Student: The target is a DUF971 domain-containing protein from Bradymonadaceae.

Target sequence: MSWHPHPTEIRALEDEGILRIKFSDDEEFDYDTVILRGYCPCAVCQGHGSRPLKWNPPKRKSQIVVDDIGQVGNYAMCIAWEDGHNTGVYSWEFLREIVEKPEQIFEEWPVEFEGLDS

Starting minibinder: DLIKALEEILSSGKIFYGNLRLVRDENGRPLIYQIRRKIKDGKPVLIVNVFAKSKKDISDELLEEIAELIEKNSGIKVASIKLREVSYNNQ

Computed backbone of the complex, before any changes:
């Protein structure tokens, strides 16, 4: 028995850079794949830390193209990215939090990439 | 110019709802925004949040321009636009 909304439809809109998720409460959100990857919650990306999440800017297109999505239990999904990264577990609760209260879960917001990409 | 950069994104006719979006102007200055679609009094409306390091970076006039641009490209009224001050890590 769960009172948490869960996805009823997931669409990867690759040309748009969006993962579109419709939830059981009839809310529908578009998730920027750059944001999903840059804030990937896995231990490789975040270390042993907890909230707030650190921003790890994607550097190549293969890091932001969704290759596959798998379900994890009844509470999350795992995103497999084209670059082979597949360790991120995105809970339904997390997916709702990044839309509803992003300022409370991210330590670093996307910032200028001048020093990171050159 | 942030308005020019935002217009280029919005004029494609593809507006995405719920997610944080990052757009940069020609000088690399970021604009972080979120557009949510809701029903109010039986009609769709938009709730817009803009995130900035300082409230001084985004004037009320610029917020109005952003709201107008979003209305123009979505065809949906912006019921509110709010500036939220956040800390950027620009190390």
């Amino acid at each position: 028995m769960s009172w948490h909304p869960h996805p009823t439809e997931i669409r990867a809109l690759e040309d748009e850079g969006i993962l579109r998720i419709k939830f059981s409460d009839d809310e529908e959100f578009d998730y920027d794949t750059v944001i999903l990857r840059g804030y990937c919650p896995c231990a490789v990306c975040q270390g042993h830390g907890s909230r707030p999440l650190k921003w790890n800017p994607p550097k190549r297109k293969s890091q932001i193209v969704v290759d596959d999505i798998g379900q994890v239990g009844n509470y999350a999904m795992c995103i497999a990215w084209e670059d082979g990264h597949n360790t991120g577990v995105y809970s339904w609760e997390f997916l709702r939090e990044i839309v509803e209260k992003p300022e409370q879960i991210f330590e670093e917001w996307p910032v200028e990439f001048e020093g990171l990409d050159s | 110019d942030l308005i020019k950069a935002l217009e280029e994104i919005l004029s494609s006719g593809k507006i995405f709802y719920g997610n944080l979006r990052l757009v940069r102007d020609e000088n690399g200055r970021p604009l972080i925004y979120q557009i949510r679609r809701k029903i109010k009094d039986g009609k769709p409306v938009l709730i817009v949040n803009v995130f900035a390091k300082s409230k001084k970076d985004i004037s009320d006039e610029l917020l109005e321009e952003i709201a107008e641009l979003i209305e123009k490209n979505s065809g949906i009224k912006v019921a509110s636009i709010k500036l939220r001050e956040v800390s950027y890590n620009n190390q």

All structures and binding effects discussed here are computed predictions, not measurements.

The first candidate makes the binder replacements L20P and I32V. Are they predicted to enhance affinity, reduce it or leave it alone?

Tutor: They strongly enhance predicted affinity, so this becomes the reference. Loop residue L20 touches target P102, F106 and W109, whereas proline keeps only W109. Valine, on the second strand, meets target W109 and P110 as isoleucine does. Binder N19 gains a hydrogen bond to target D32, and binder R36 a salt bridge to target E27. Smaller side chains may let the binder settle differently, but neither replacement can be credited alone.

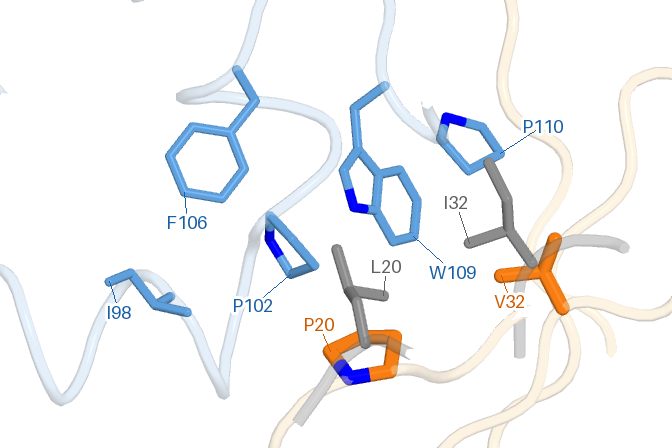
L20P and I32V near target P102, F106, W109 and P110, with old side chains gray, new ones orange and target residues blue. Here and below, any dashes link polar atoms that lie close in one sampled model; the discussion ignores those that don't recur across predictions.

Student: How does R84M bind in the model, compared with the reference?

Tutor: Much more weakly, by prediction. On the fourth strand, R84 forms a salt bridge with target E103 and a hydrogen bond to the backbone of target E100. Methionine is long but uncharged and holds neither, suggesting that this acidic patch needs arginine's polar tip.

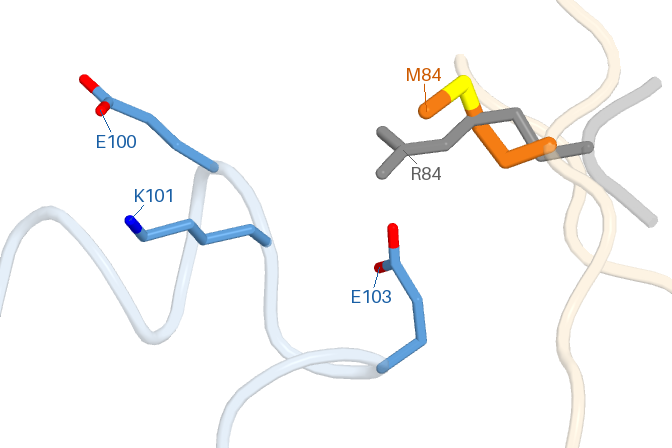
R84M beside target E100, K101 and E103.

Student: Do Q34N and F51D make the predicted association less stable?

Tutor: Yes, far less stable. On the second strand, asparagine preserves glutamine's hydrogen bond to the backbone of target V99. On the third, F51 rests against target E103 and W109, but aspartate loses both, and the binder shifts. Trading an aromatic ring for a negative charge near a glutamate is the likelier cause, though it is not isolated.

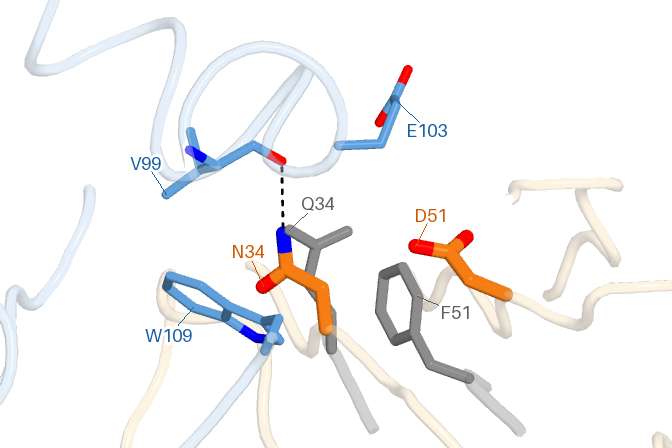
Q34N and F51D with target V99, E103 and W109.

Student: Does predicted binding improve with F16T and Q34K?

Tutor: No, it declines sharply. In the reference, loop residue F16 lies against target E16, I18 and D30, while Q34 bonds to the target's V99 backbone. This candidate has no reliably predicted arrangement, so I cannot describe its contacts or apportion the loss.

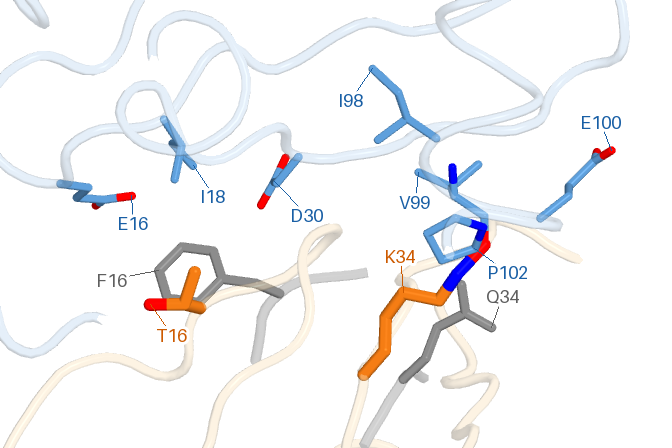
F16T and Q34K with target E16, I18, D30 and V99.

Student: How would you categorise F51W?

Tutor: As affinity-enhancing in the prediction, making it the new reference. Tryptophan keeps phenylalanine's contacts with target E103 and W109, reaches target P102 and hydrogen-bonds to E103. Its broader ring and NH group probably suit a site mixing nonpolar surface with an acid, even though binder Y88 loses touch with W109.

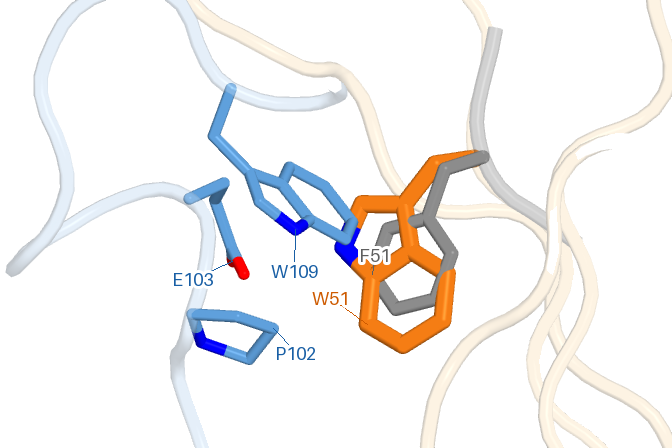
F51W with target P102, E103 and W109.

Student: Describe the expected binding with N19T and D41N.

Tutor: It is predicted to be weaker than the reference. Loop residue N19 hydrogen-bonds to target D32. Threonine bonds to that residue's backbone instead and touches target Y31, I35 and I98, while the binder moves and its Y17 loses a bond to target D30. Position 41 makes no lasting contact either way, so I suspect the threonine.

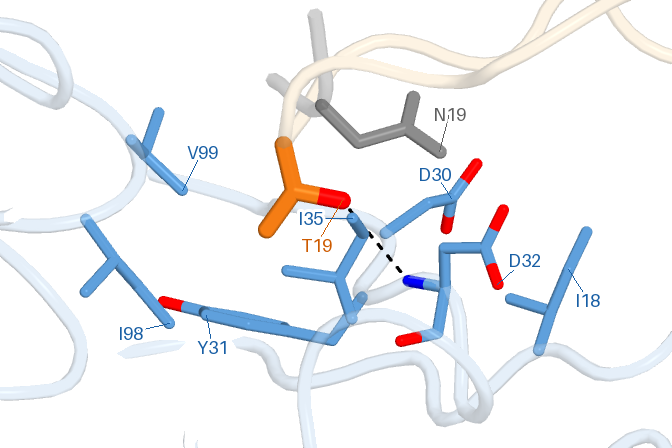
N19T among target D30, Y31, D32, I35 and I98.

Student: Is the modelled complex destabilised by R36Q and S87K?

Tutor: Yes, greatly. R36, on the second strand, pairs with target E27 and touches target V99, though it also sits near the positive target R96. Glutamine touches target F29 and V99 but cannot form the salt bridge. Loop position 87 stays off the target, so the missing charge pair is a plausible explanation.

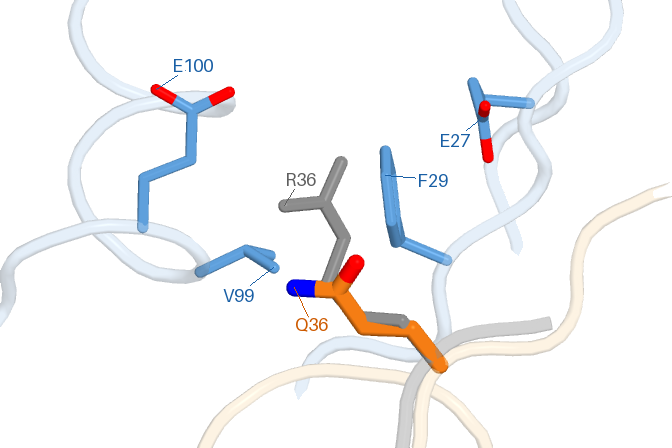
R36Q near target E27, F29 and V99.

Student: Are I15L and F16I expected to improve binding?

Tutor: No, predicted binding falls steeply. I15 only grazes target D30, while F16 covers target E16, I18 and D30. Neither new residue keeps a stable contact, and binder Y17 and N19 lose hydrogen bonds. This loop seems to need a particular shape as well as hydrophobicity.

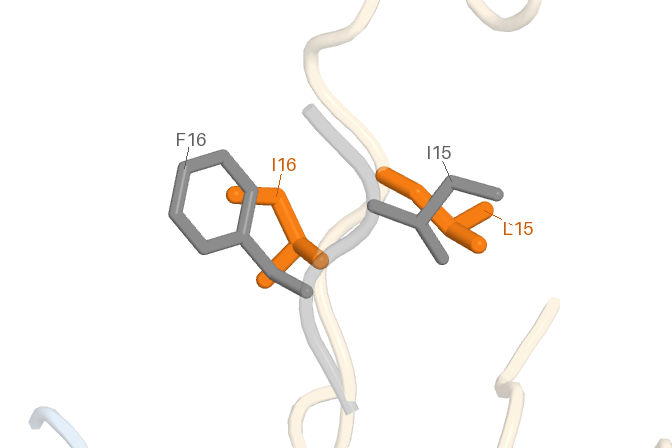
I15L and F16I, with the old binder laid onto the new pose and no target residue close enough to draw.

Student: Which affinity category does P30V fall into?

Tutor: Strongly affinity-reducing, as computed. Neither proline nor valine at this second-strand position holds the target, so direct contacts don't explain it. Binder N19 loses its bond to target D32, hinting at an indirect effect, perhaps because proline's ring constrains the binder's backbone.

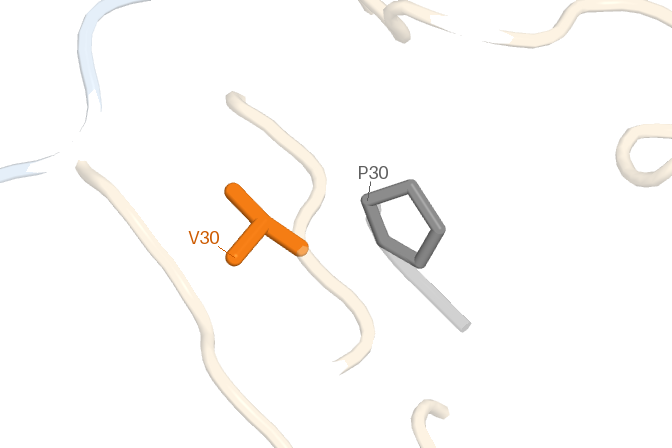
P30V, with no target residue close enough to draw.

Student: How does P30V together with S87K compare with the reference?

Tutor: It is predicted to bind far more weakly. Valine and lysine just brush target V111 and E107, respectively, where the original residues have no firm contact. The binder shifts, and its R36 loses the salt bridge to target E27. Valine is already costly alone, and lysine does not rescue it.

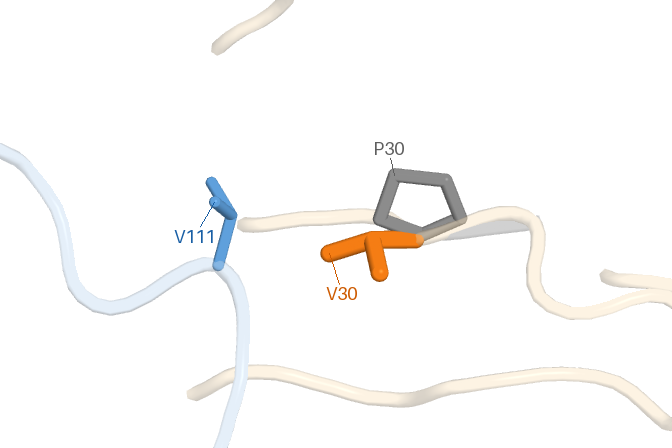
P30V near target V111, with the old binder laid onto the new pose.

Student: Do Y17S and N19K weaken the predicted association?

Tutor: Yes, by a wide margin. Serine keeps the backbone-to-backbone bond with target D30 but loses Y17's further bond to it. Lysine lies against target I18 and D32 without N19's hydrogen bonds to target D30 and D32. A positive charge near aspartates apparently cannot substitute for well-placed bonds, though either replacement may contribute.

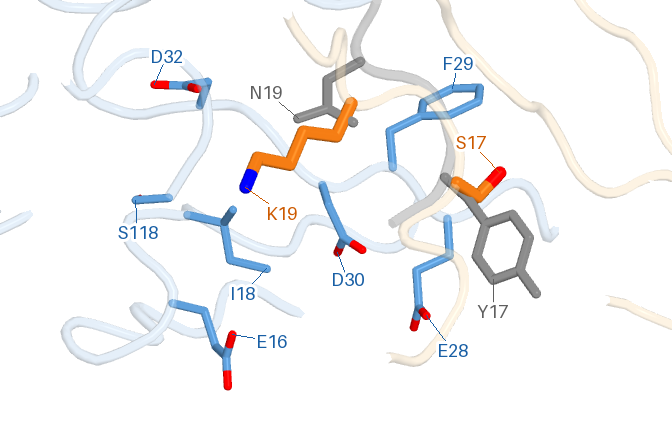
Y17S and N19K with target I18, D30 and D32.

Student: Is modelled binding better with F16L and P20S?

Tutor: Yes, it improves, and both carry forward into the reference. Leucine keeps only target D30 among phenylalanine's partners, and serine touches target W109 as proline does. Binder N19 gains a hydrogen bond to the D30 backbone. The loop may sit more comfortably, but the two contributions cannot be separated.

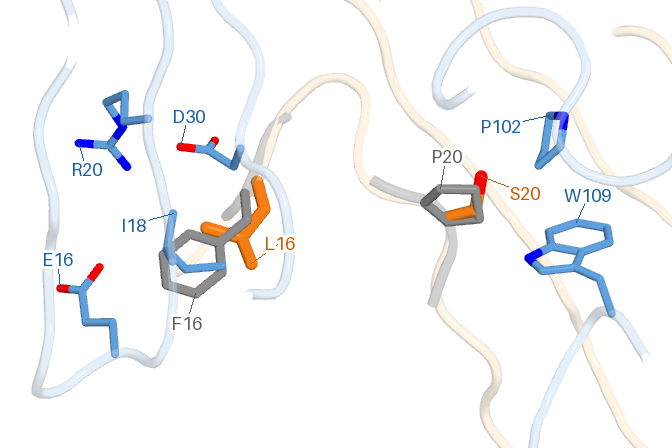
F16L and P20S with target E16, I18, D30 and W109.

Student: How would you classify R36A with Y88D?

Tutor: As heavily reducing predicted affinity. Alanine still touches target V99 but gives up the salt bridge to target E27. Loop residue Y88 rests against target E108 and W109, whereas aspartate holds neither, and the binder shifts. Both replacements make the binder more negative, which probably suits this acidic surface poorly.

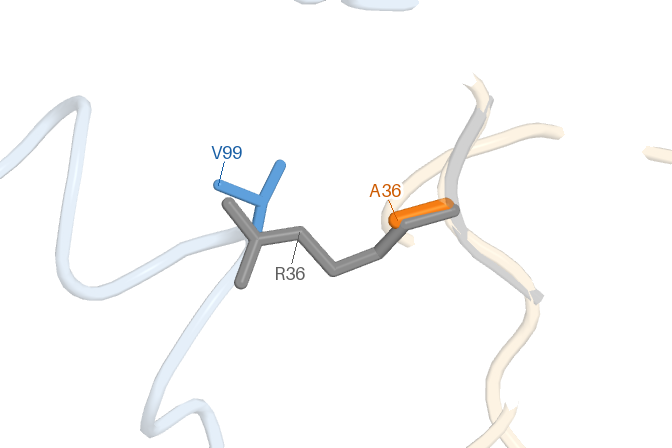
R36A near target V99, with the old binder laid onto the new pose.

Student: How tightly should G18K with V86I bind?

Tutor: Far less tightly than the reference, the model suggests. Loop residue G18 skims target F29, D30 and V99, while lysine finds no lasting partner. Isoleucine, in another loop, meets target P110 instead of valine's partner, W109. The binder moves and its Y17 loses a bond to D30. There may be little room at 18, although that is not tested separately.

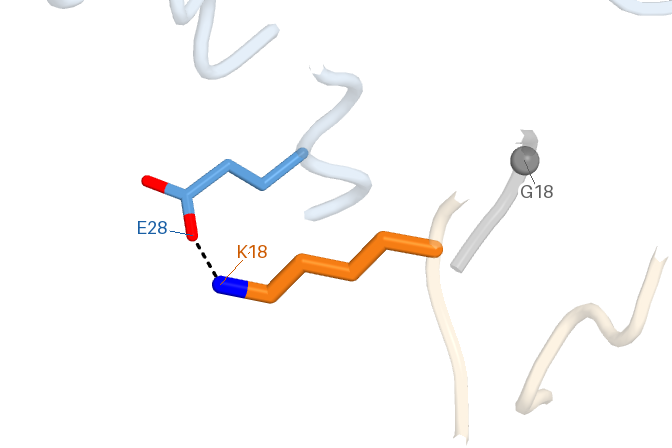
G18K near target E28, with the old binder laid onto the new pose.

Student: Do S20P and K38R lower the computed stability of the complex?

Tutor: Yes, substantially. Proline touches target W109 just as serine does, and arginine on the second strand adds a salt bridge to lysine's contact with target E27. The contacts don't explain this loss, and proline at 20 is also part of an earlier gain.

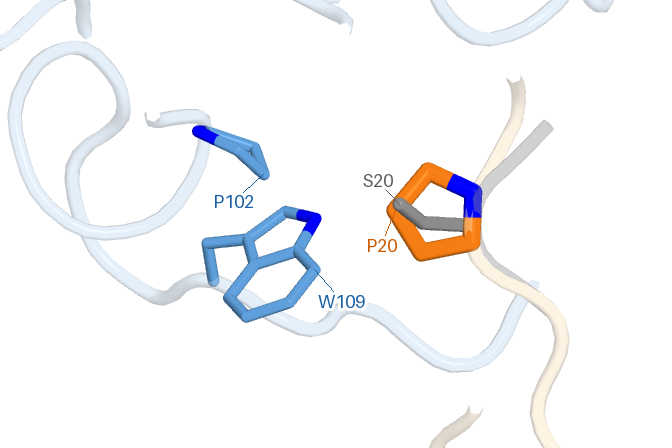
S20P beside target P102 and W109.

Student: Do L16A and S20W bring better predicted binding?

Tutor: No, it is much worse. Alanine loses leucine's contact with target D30. Tryptophan reaches target I35 and P102 as well as W109, yet binder Y17 and N19 lose hydrogen bonds to D30. Bulk at 20 or lost support at 16 may be displacing the loop.

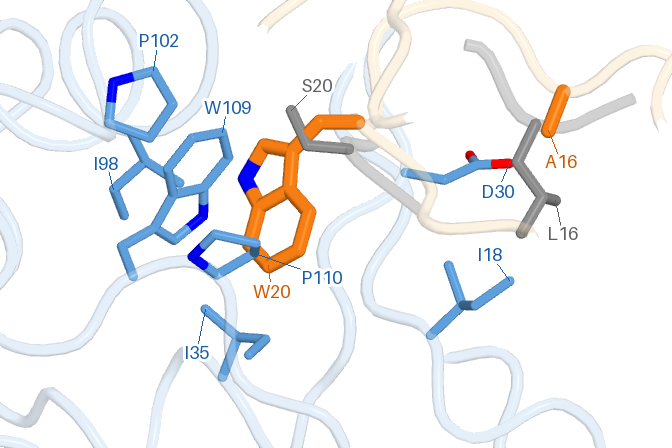
L16A and S20W with target D30, I35, P102 and W109.

Student: What is the expected effect of Y17F and R84D on affinity?

Tutor: A large predicted reduction. Phenylalanine keeps tyrosine's backbone bonds to target D30. Aspartate loses arginine's links to target E100 and E103 and could be repelled by them. That points to position 84, in agreement with R84M.

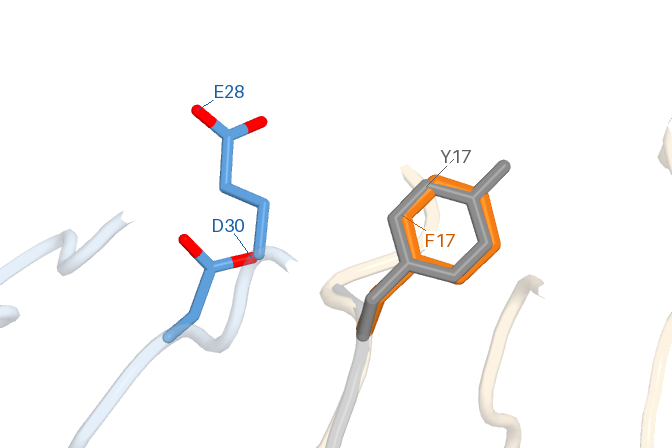
Y17F with target E28 and D30.

Student: How does Y17F alone compare?

Tutor: It is predicted to bind about as well as the reference, which keeps tyrosine. The bonds to target D30 use the binder's backbone and persist, so the hydroxyl seems dispensable. This also implicates R84D in the previous loss.

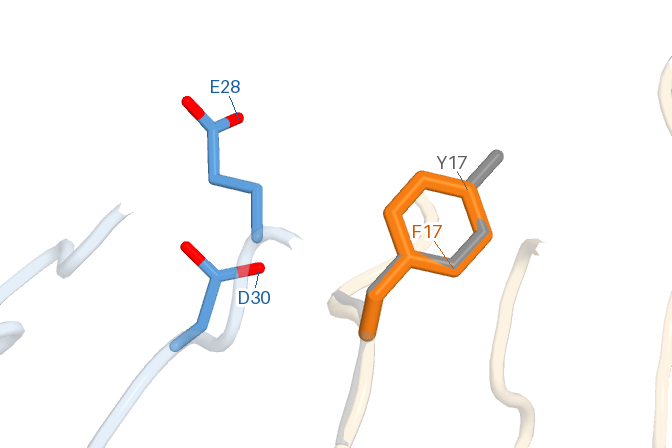
Y17F beside target E28 and D30.

Student: Is the predicted association less stable with L16N and N19D?

Tutor: Yes, much less. Asparagine at 16 scarcely reaches target D30, which leucine rests against. Aspartate at 19 touches target Y31 and bonds to the backbone of target D32, but loses N19's bond to D30 and brings its negative charge close to D32's. Repulsion and poorer packing could both contribute.

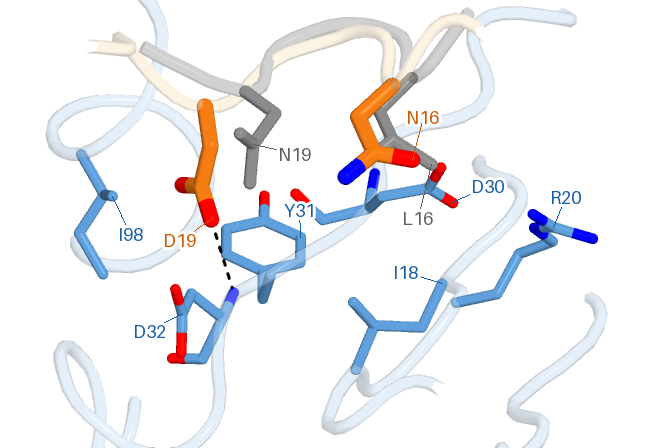
L16N and N19D with target D30, Y31 and D32.

Student: Which design is best overall?

Tutor: The one carrying F16L, L20S, I32V and F51W, which is predicted to bind far better than the start.

Final sequence: DLIKALEEILSSGKILYGNSRLVRDENGRPLVYQIRRKIKDGKPVLIVNVWAKSKKDISDELLEEIAELIEKNSGIKVASIKLREVSYNNQ

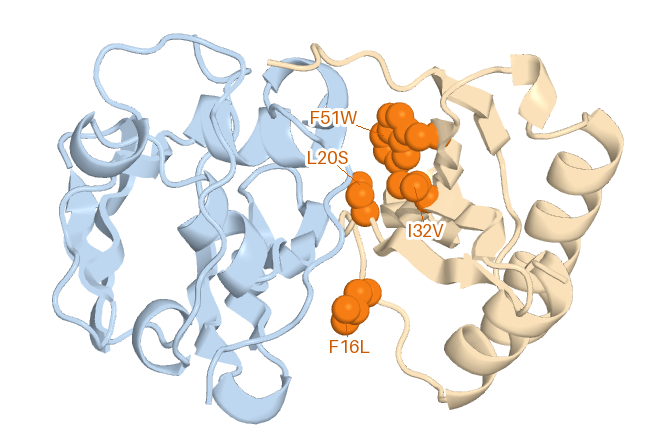
The final complex, with the target pale blue, the binder pale orange and side chains that differ from the start as orange spheres.

Student: What does this target want from a binder?

Tutor: The predictions favor a loop hydrogen-bonded to target D30 and D32, with leucine at binder position 16, tyrosine or phenylalanine at 17, glycine at 18, asparagine at 19 and a small residue at 20. Much of that evidence comes from paired replacements.

Around target W109, they favor nonpolar and aromatic side chains: binder V32, V86, Y88 and especially W51, which also bonds to target E103. They favor arginine at binder 84 and 36, facing target E103 and E27, with binder Q34 bonding to the target's V99 backbone.

They argue against placing acids near the target's own, removing those arginines, crowding the loop, or swapping binder P30 for valine, even though it makes no stable contact with the target.